The target is a response regulator transcription factor from Noviherbaspirillum, or possibly one domain of it. Its site combines nonpolar helical surfaces with a short strand and neighbouring polar groups.

Target sequence: MRIAFHTKDPDLAEAIRETLSAKGYDCVQLERSRTQSYQDVQICLIDWQAHGNSSPQTMLQQLRRQSPSMPVLALTERNRIEEALAALAAGASDYLVKPIRRNELVLRSEVLLRNAYPERYTQDLAVYGPYCFELRSGRITRDGATLDLTQKEFELALLLFRHLDRPLSRAFIRDAVWSGELEMPSRTMDTHVSRVRSKLGLHPENGFRLAPVYSYGYRLEQLAHPSPQ

The starting design, a 90-residue helical minibinder: MSEEEEEKREELLRLIELLMRLQEYAYFGNVDPEEIERIIEEIKEVIRKALKKSDPETRELVRQVIKNRRERFPNFNLDEVWEVIEEEEQ

In silico complex, binder last:
């Protein structure tokens, strides 16, 4: 899938490109001074503070004339609720507040893509890099090879990937994965986290870290790849 | 900033957060229908408060947000929310 974005902030542009390219998306930065074509673009990110000849409202209206159904994600400033409201009123599908958190960017983009292009998700798949979760069957693959998880291990892994880079409290994890169980030993969760880490290979050498957050819960992190020197 | 303006901004923030929560629930697919109903009722309440306290420009922005969401996300049950907006136009 191809993601277009409009921003004049070079740090934001780099963060968008790095984050979404790492998830397998084809990222294109669009120039403010060109006639815009949105053919072959599945989602557009608009920096609401992008400075140029056109307002972000005008860009979105032009986009809607060419691609009425394309999802648009607005990037807005902290403490500027007026920007978020104006973006949504202009037809944006969702918004994110700067500074952009990488896991939220991926999550928001994928929610919008699934809603806009449901035929591309007819297999009920959730894909996170090399990991593919088959939501109806409870089967998971890594690079096409099946991993042998129990139902609770599958649900825990999926939850962790859906909240990549966010710390999750023990209460939140319990309510999400063990919601029908009135009493659960605390060590049950710890054992499942350990098994998920081992079975999925969630280790730093594979670009991930699944670790406790002291006195809180757990976090799955995606680590930056070392750059060639 | 006046107390009235701060209350308006808080209600608008809450509205947007509730709409985003509905969208996230649709993505995850295992959401309790009673939780969705509770969120819809809260959205209706927040809209009534926000529209009462807002200038005409802000009211039109809220109206347009709900219209766009209803049209773009038919899987959300926003018809009840739209009815509240239509009632406030009377």
């Amino acid at each position: 899938m191809r993601i277009a974005f409009h921003t004049k902030d070079p740090d934001l542009a780099e963060a968008i490109r790095e984050t979404l390219s790492a998830k397998g998306y084809d990222c294109v930065q669009l120039e403010r001074s060109r006639t815009q074509s949105y053919q072959d673009v599945q989602i557009c990110l608009i920096d609401w503070q992008a400075h140029g000849n056109s307002s972000p409202q005008t860009m979105l209206q032009q986009l809607r004339r060419q691609s009425p159904s394309m999802p648009v994600l607005a990037l807005t400033e902290r403490n500027r609720i007026e920007e978020a409201l104006a973006a949504l009123a202009a037809g944006a599908s969702d918004y994110l507040v700067k500074p952009i958190r990488r896991n939220e960017l991926v999550l928001r983009s994928e929610v919008l893509l699934r809603n806009a292009y449901p035929e591309r998700y007819t297999q009920d798949l959730a894909v996170y890099g090399p990991y593919c979760f088959e939501l109806r069957s409870g089967r998971i693959t890594r690079d096409g090879a099946t991993l042998d998880l129990t139902q609770k291990e599958f649900e825990l892994a999926l939850l962790l990937f859906r909240h990549l880079d966010r710390p999750l409290s023990r209460a939140f994890i319990r309510d999400a994965v063990w919601s029908g169980e009135l009493e659960m030993p605390s060590r049950t969760m710890d054992t499942h986290v350990s098994r998920v880490r081992s079975k999925l290979g969630l280790h730093p050498e594979n670009g991930f870290r699944l670790a406790p957050v002291y006195s809180y819960g757990y976090r799955l992190e995606q680590l930056a790849h070392p750059s060639p020197q | 900033m006046s107390e009235e303006e701060e209350e308006k901004r808080e209600e608008l923030l809450r509205l947007i957060e509730l709409l985003m929560r509905l969208q996230e629930y649709a993505y995850f697919g295992n959401v309790d229908p009673e939780e969705i109903e509770r969120i819809i009722e809260e959205i209706k309440e927040v809209i009534r408060k926000a529209l009462k306290k807002s200038d005409p420009e802000t009211r039109e922005l809220v109206r347009q947000v709900i219209k766009n969401r209803r049209e773009r996300f038919p899987n959300f049950n926003l018809d009840e929310v739209w009815e509240v907006i239509e009632e406030e136009e009377q």

At the outset, the binder's first helix ran from target Ile81 past Asp94 and Tyr95 to Val111, while its third helix covered target Leu85, Leu88 and Ala89. All structures and binding effects described here were computed, not measured.

The first step put tryptophan in place of Ile16, a first-helix residue nestled among target Ile81, Ala84, Leu85, Leu88 and Tyr95. The result was a large predicted loss. No reliable pose emerged, probably because the indole ring was too bulky for this pocket.

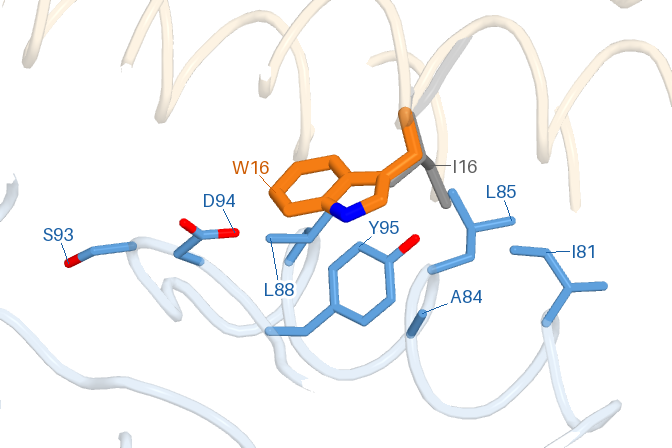
Tryptophan in place of Ile16, overlaid on the earlier pose near target Leu88 and Tyr95, with the old side chain gray, the new orange and target residues blue. Only one of the repeated predictions is pictured each time, with dashes for its possible hydrogen bonds; the discussion ignores those that don't recur across predictions.

Step two tried proline in place of Leu13, lysine for Arg69, valine for Arg72 and asparagine for Phe73. Leu13 had touched target Ile81, both arginines had hydrogen-bonded to target Ser93, and Phe73 had no steady partner. The set was predicted to be damaging. Proline and lysine preserved their contacts, but valine did not; the missing bond, or proline's strain on the helix, may have been responsible.

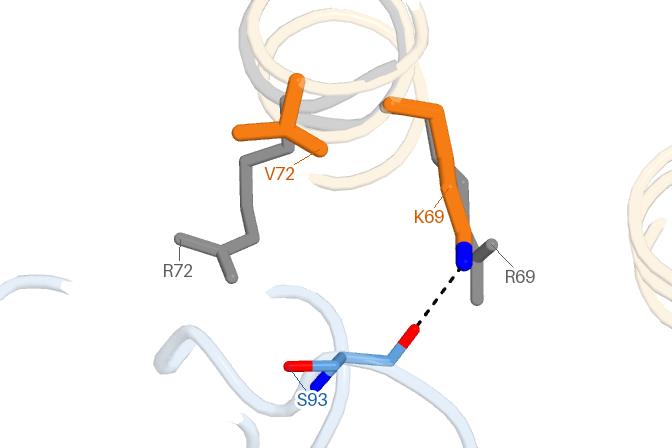
Valine in place of Arg72 and lysine in place of Arg69, near target Ser93.

Next came phenylalanine in place of both Met20 and Arg69, histidine for Gln23 and aspartate for Phe28. Met20 had rested on target Leu88, Asp94 and Tyr95, while Gln23 and Phe28 only grazed the surface. A predicted loss followed. Phe20 kept methionine's partners, but positions 28 and 69 disengaged, perhaps loosening the fit.

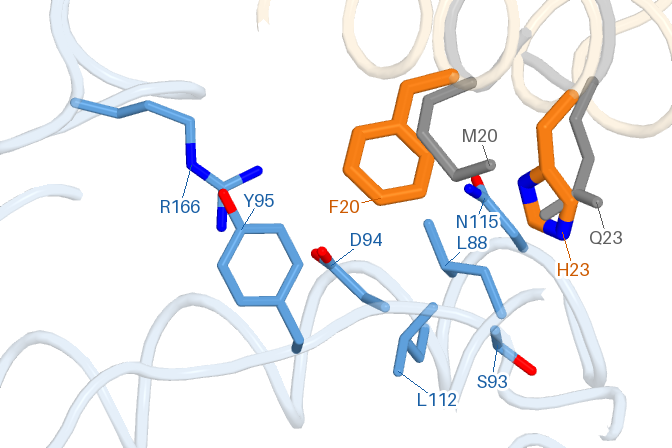
Phenylalanine in place of Met20 and histidine in place of Gln23, near target Tyr95 and Leu112.

Step four put arginine in place of Leu12, glutamine for Leu61 and leucine for Arg69. Both original leucines had covered target Leu85. This too was predicted to be damaging. Arg12 lay along target Ile81, Glu82 and Leu85, and Leu69 reached target Ala89, but Gln61 lost contact, suggesting that this patch preferred nonpolar cover.

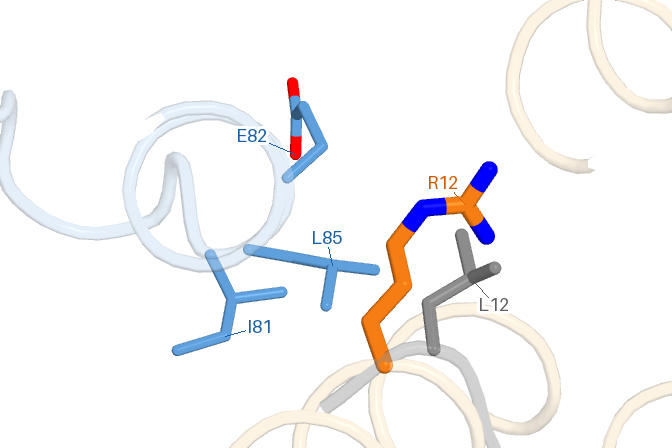
Arginine in place of Leu12, near target Ile81, Glu82 and Leu85.

Still on the starting design, step five put alanine in place of Tyr27, which had leaned on target Val111. The predicted gain was large, making this the best design so far. In a shifted pose, Ala27 touched target Val111 and Arg114, and the binder backbone at 23 and 27 hydrogen-bonded to target Asn115. Removing the ring probably let the helix settle closer.

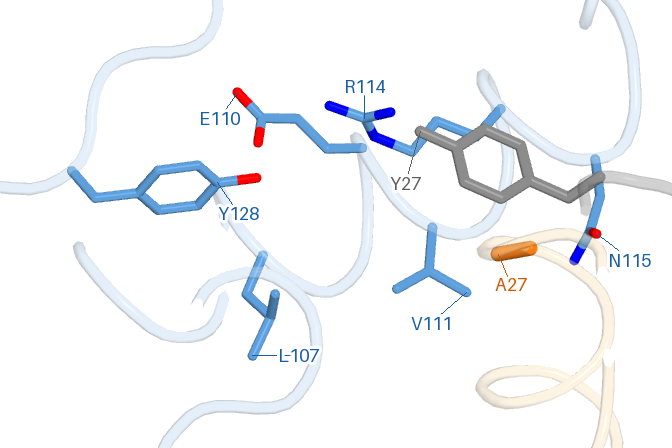
Alanine in place of Tyr27, near target Val111, Arg114 and Asn115.

Step six introduced phenylalanine in place of Leu12, lysine for both Leu13 and Met20, and arginine for the unengaged loop residue Asn30. The first three had touched target Leu85, Ile81, and Leu88 with Asp94, respectively. The outcome was a predicted loss. Lys20 formed a salt bridge with target Asp94 but sat near target Arg108, whose positive charge may have offset the benefit.

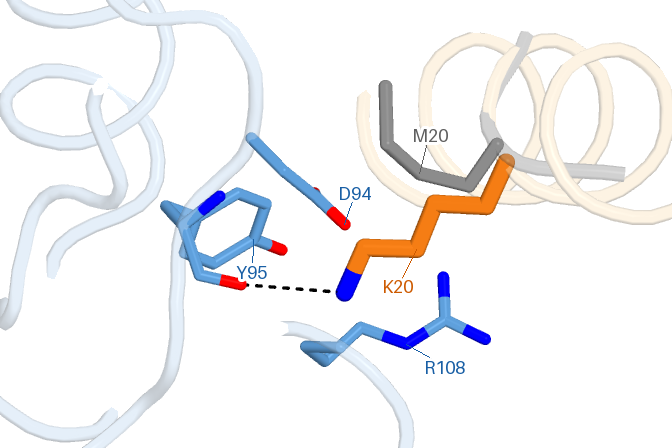
Lysine in place of Met20, near target Asp94, Tyr95 and Arg108.

Step seven tried serine in place of Met20, proline for Asn30 and tyrosine for Asp32, which had brushed target Tyr216. Predicted to be advantageous, all three were carried forward. Ser20 hydrogen-bonded to target Asp94 and Arg108, Tyr32 bonded to target Gln151, and Pro30 made no lasting contact. A neutral hydroxyl plausibly suited a spot between opposite charges, although its share was not isolated.

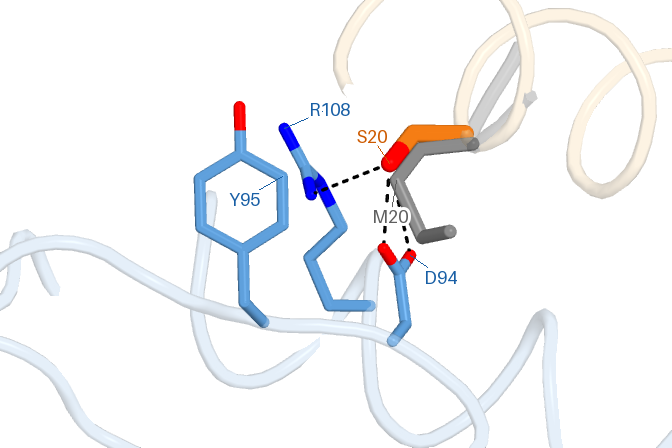
Serine in place of Met20, near target Asp94, Tyr95 and Arg108.

Step eight put arginine in place of Gln23, threonine for Ala27, asparagine for Glu35 and leucine for Phe73. Gln23 had bonded to target Ser93 and Asn115, Phe73 now rested on that same asparagine, and Glu35 was free. The replacements brought a predicted loss. Thr27 retained alanine's packing and Arg23 reached target Val111 and Leu112, but the bond to Asn115 vanished, as did Ser20's to target Arg108. A thinner polar network was a likely cause.

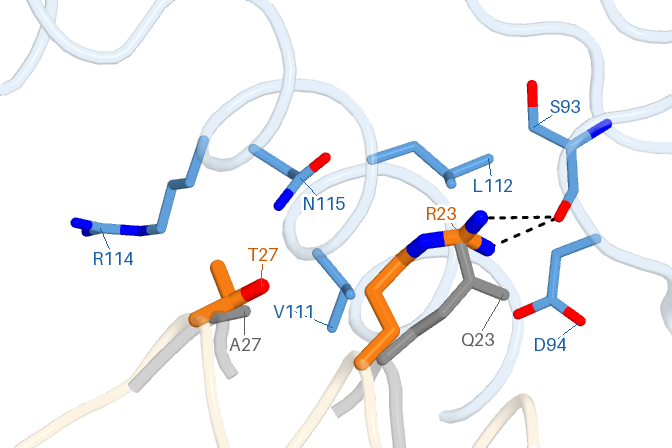
Arginine in place of Gln23 and threonine in place of Ala27, near target Val111 and Asn115.

Then came valine in place of Ile16, phenylalanine for Ala27, glutamine for Phe28 and glutamate for Gln64. Phe28 had covered target Leu107, Val111 and Arg114, and Gln64 had touched target Ala89. The combination was predicted to be severely damaging. Val16 and Glu64 stayed in contact, but Gln28 met only target Arg162, and binder Gln23 lost its hydrogen bonds. A ring at 27 may again have propped the helix away.

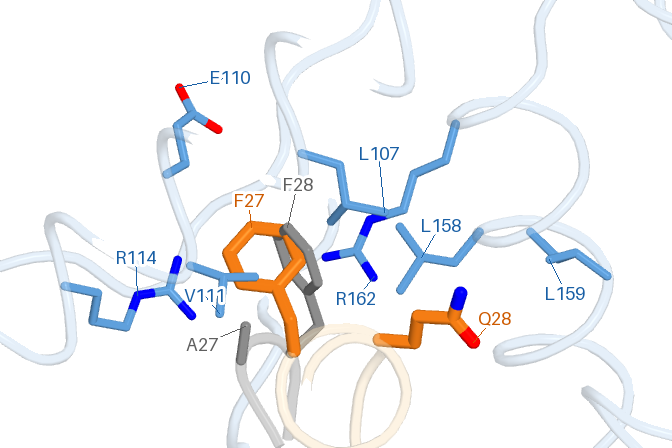
Phenylalanine in place of Ala27 and glutamine in place of Phe28, near target Val111, Arg114 and Arg162.

Step ten combined alanine in place of Ile16, histidine for Ser20, asparagine for Gln23 and asparagine for Glu35. The first three had contacted the target stretch from Ser93 to Tyr95. The set was predicted to be tolerated, with no clear change, and was not kept. Ala16 touched only target Tyr95, while His20 and Asn23 both bonded to target Asp94, so polar contacts may have balanced lost packing.

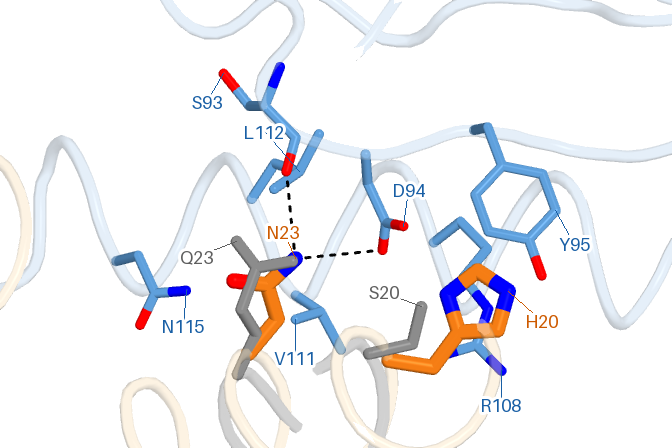
Asparagine in place of Gln23 and histidine in place of Ser20, near target Asp94 and Tyr95.

Step eleven put leucine in place of the unengaged Glu11, isoleucine for Leu12, asparagine for Gln23 and phenylalanine for Arg69. Leu12 had touched target Leu85, and the latter two had bonded to the backbone of target Ser93. A predicted gain made this the best design so far. Ile12 added target Ile81, and Asn23 added a bond to target Asp94 while keeping glutamine's bonds. Either could have helped; Leu11 remained free and Phe69 only skimmed the target.

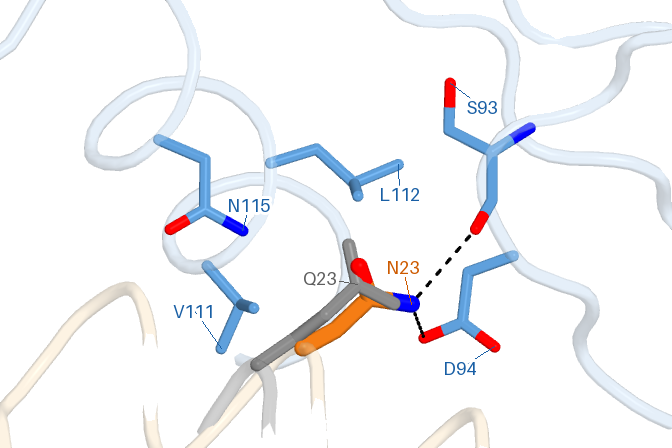
Asparagine in place of Gln23, near target Ser93, Asp94 and Asn115.

Step twelve tried tyrosine in place of Ser20, tryptophan for Phe28, and aspartate for both Glu24 and Glu35. Ser20 had linked target Asp94 and Arg108, Phe28 had spanned target Leu107 to Arg162, and the glutamates had made little contact. This was predicted to be damaging. The aspartates found new polar partners, but Tyr20 lost Asp94 and Trp28 lost Leu107, suggesting that the larger rings displaced a better fit.

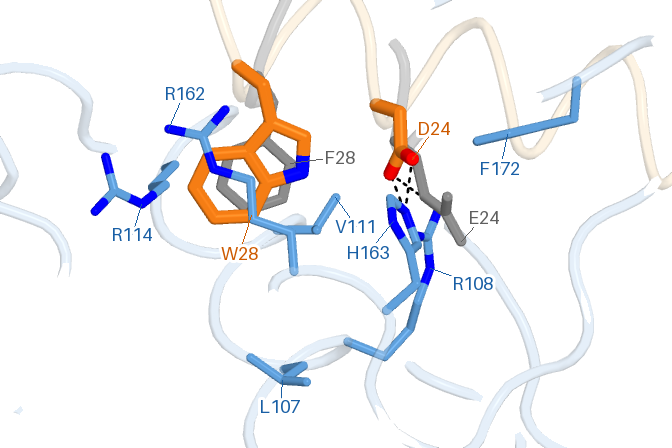
Tryptophan in place of Phe28 and aspartate in place of Glu24, near target Arg108, Arg162 and His163.

Serine in place of Asn23 followed, with leucine for Ala27 and tryptophan for Tyr32, by now unengaged. Both Asn23 and Ala27 had bonded through their backbones to target Asn115. The predicted loss was large. Those bonds disappeared, binder Phe28 lost most of its packing, and Trp32 merely grazed target Glu155. Bulk at 27 and shorter reach at 23 were plausible causes.

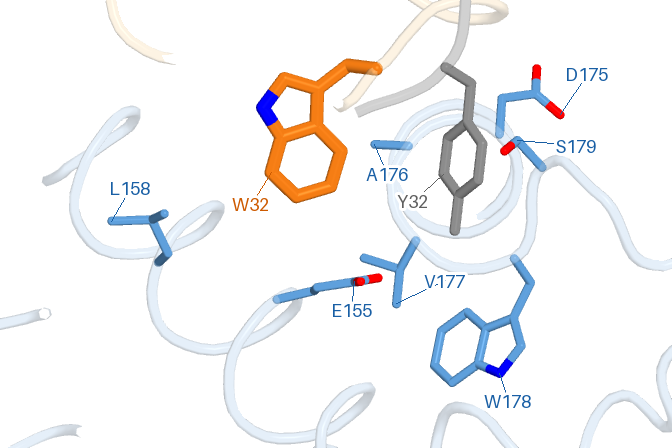
Tryptophan in place of Tyr32, near target Glu155.

Step fourteen put leucine in place of Ile16, then resting on target Leu88 and Tyr95, with asparagine for Ser20 and isoleucine for Ala27. It gave a predicted loss. Asn20 preserved serine's bonds, but Leu16 left Leu88, and Ile27 lacked the backbone bond to target Asn115. Crowding at 27 may again have contributed.

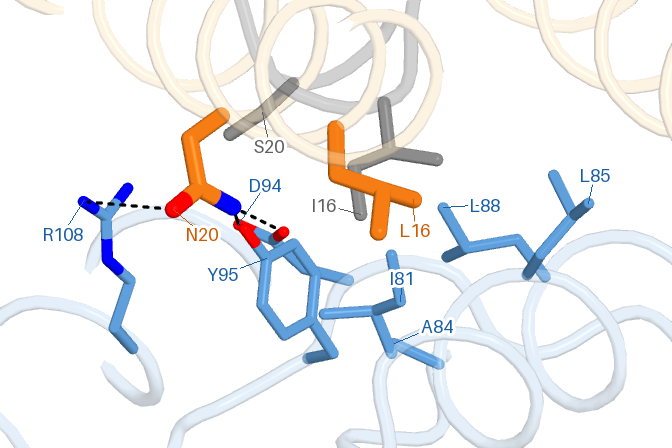
Leucine in place of Ile16 and asparagine in place of Ser20, near target Leu88, Asp94 and Tyr95.

Step fifteen tested glutamate in place of Phe28, whose ring had touched target Leu107, Val111, Arg114 and Arg162. The replacement was predicted to be tolerated, though it was not adopted. A salt bridge to Arg162 apparently compensated for the lost packing.

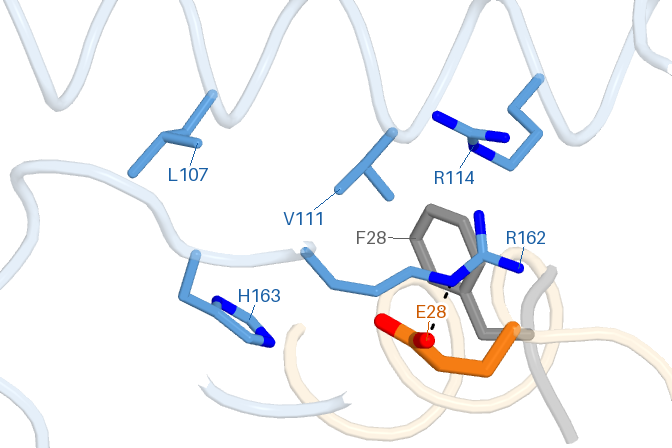
Glutamate in place of Phe28, near target Val111 and Arg162.

Step sixteen put isoleucine in place of Leu13, which had lain against target Ile81. Predicted binding was essentially unchanged, and leucine stayed. Isoleucine made the same contact, probably because the two are alike in size and hydrophobicity.

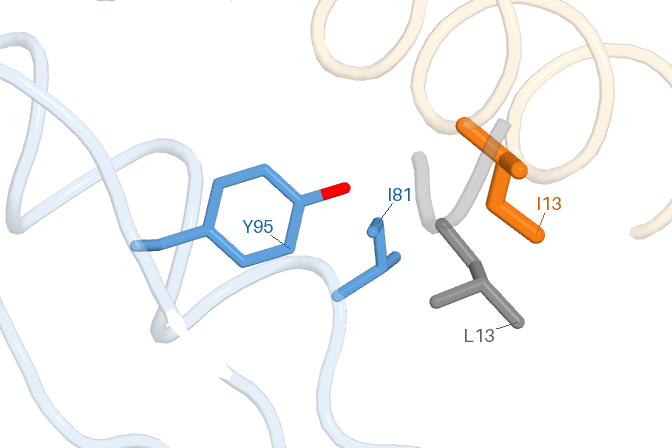
Isoleucine in place of Leu13, near target Ile81 and Tyr95.

The best design overall came from step eleven, a large predicted gain over the start with a confidently modelled interface. It carried Leu11, Ile12, Ser20, Asn23, Ala27, Pro30, Tyr32 and Phe69.

Final sequence: MSEEEEEKRELILRLIELLSRLNEYAAFGPVYPEEIERIIEEIKEVIRKALKKSDPETRELVRQVIKNFRERFPNFNLDEVWEVIEEEEQ

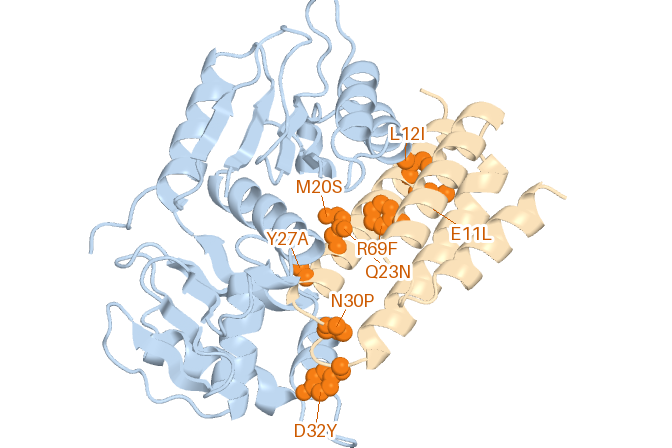
The final complex, with the target pale blue, the binder pale orange and side chains that differ from the start as orange spheres.

The predictions favored medium-sized nonpolar side chains at binder positions 12, 13, 16, 61, 62 and 65, covering target Ile81, Leu85, Leu88, Ala89 and Tyr95, with binder Arg9, Asn68 and Arg72 bonding to the surrounding target backbone. They favored neutral hydrogen-bonding residues at 20 and 23, facing target Asp94, and most clearly alanine at 27, against target Val111 and Asn115. Position 28 accepted either phenylalanine's packing or glutamate's salt bridge. They argued against tryptophan at 16 and larger residues at 27 and, less certainly because other replacements came along, against lysine, phenylalanine or tyrosine at 20, a polar residue at 61 and proline within the first helix.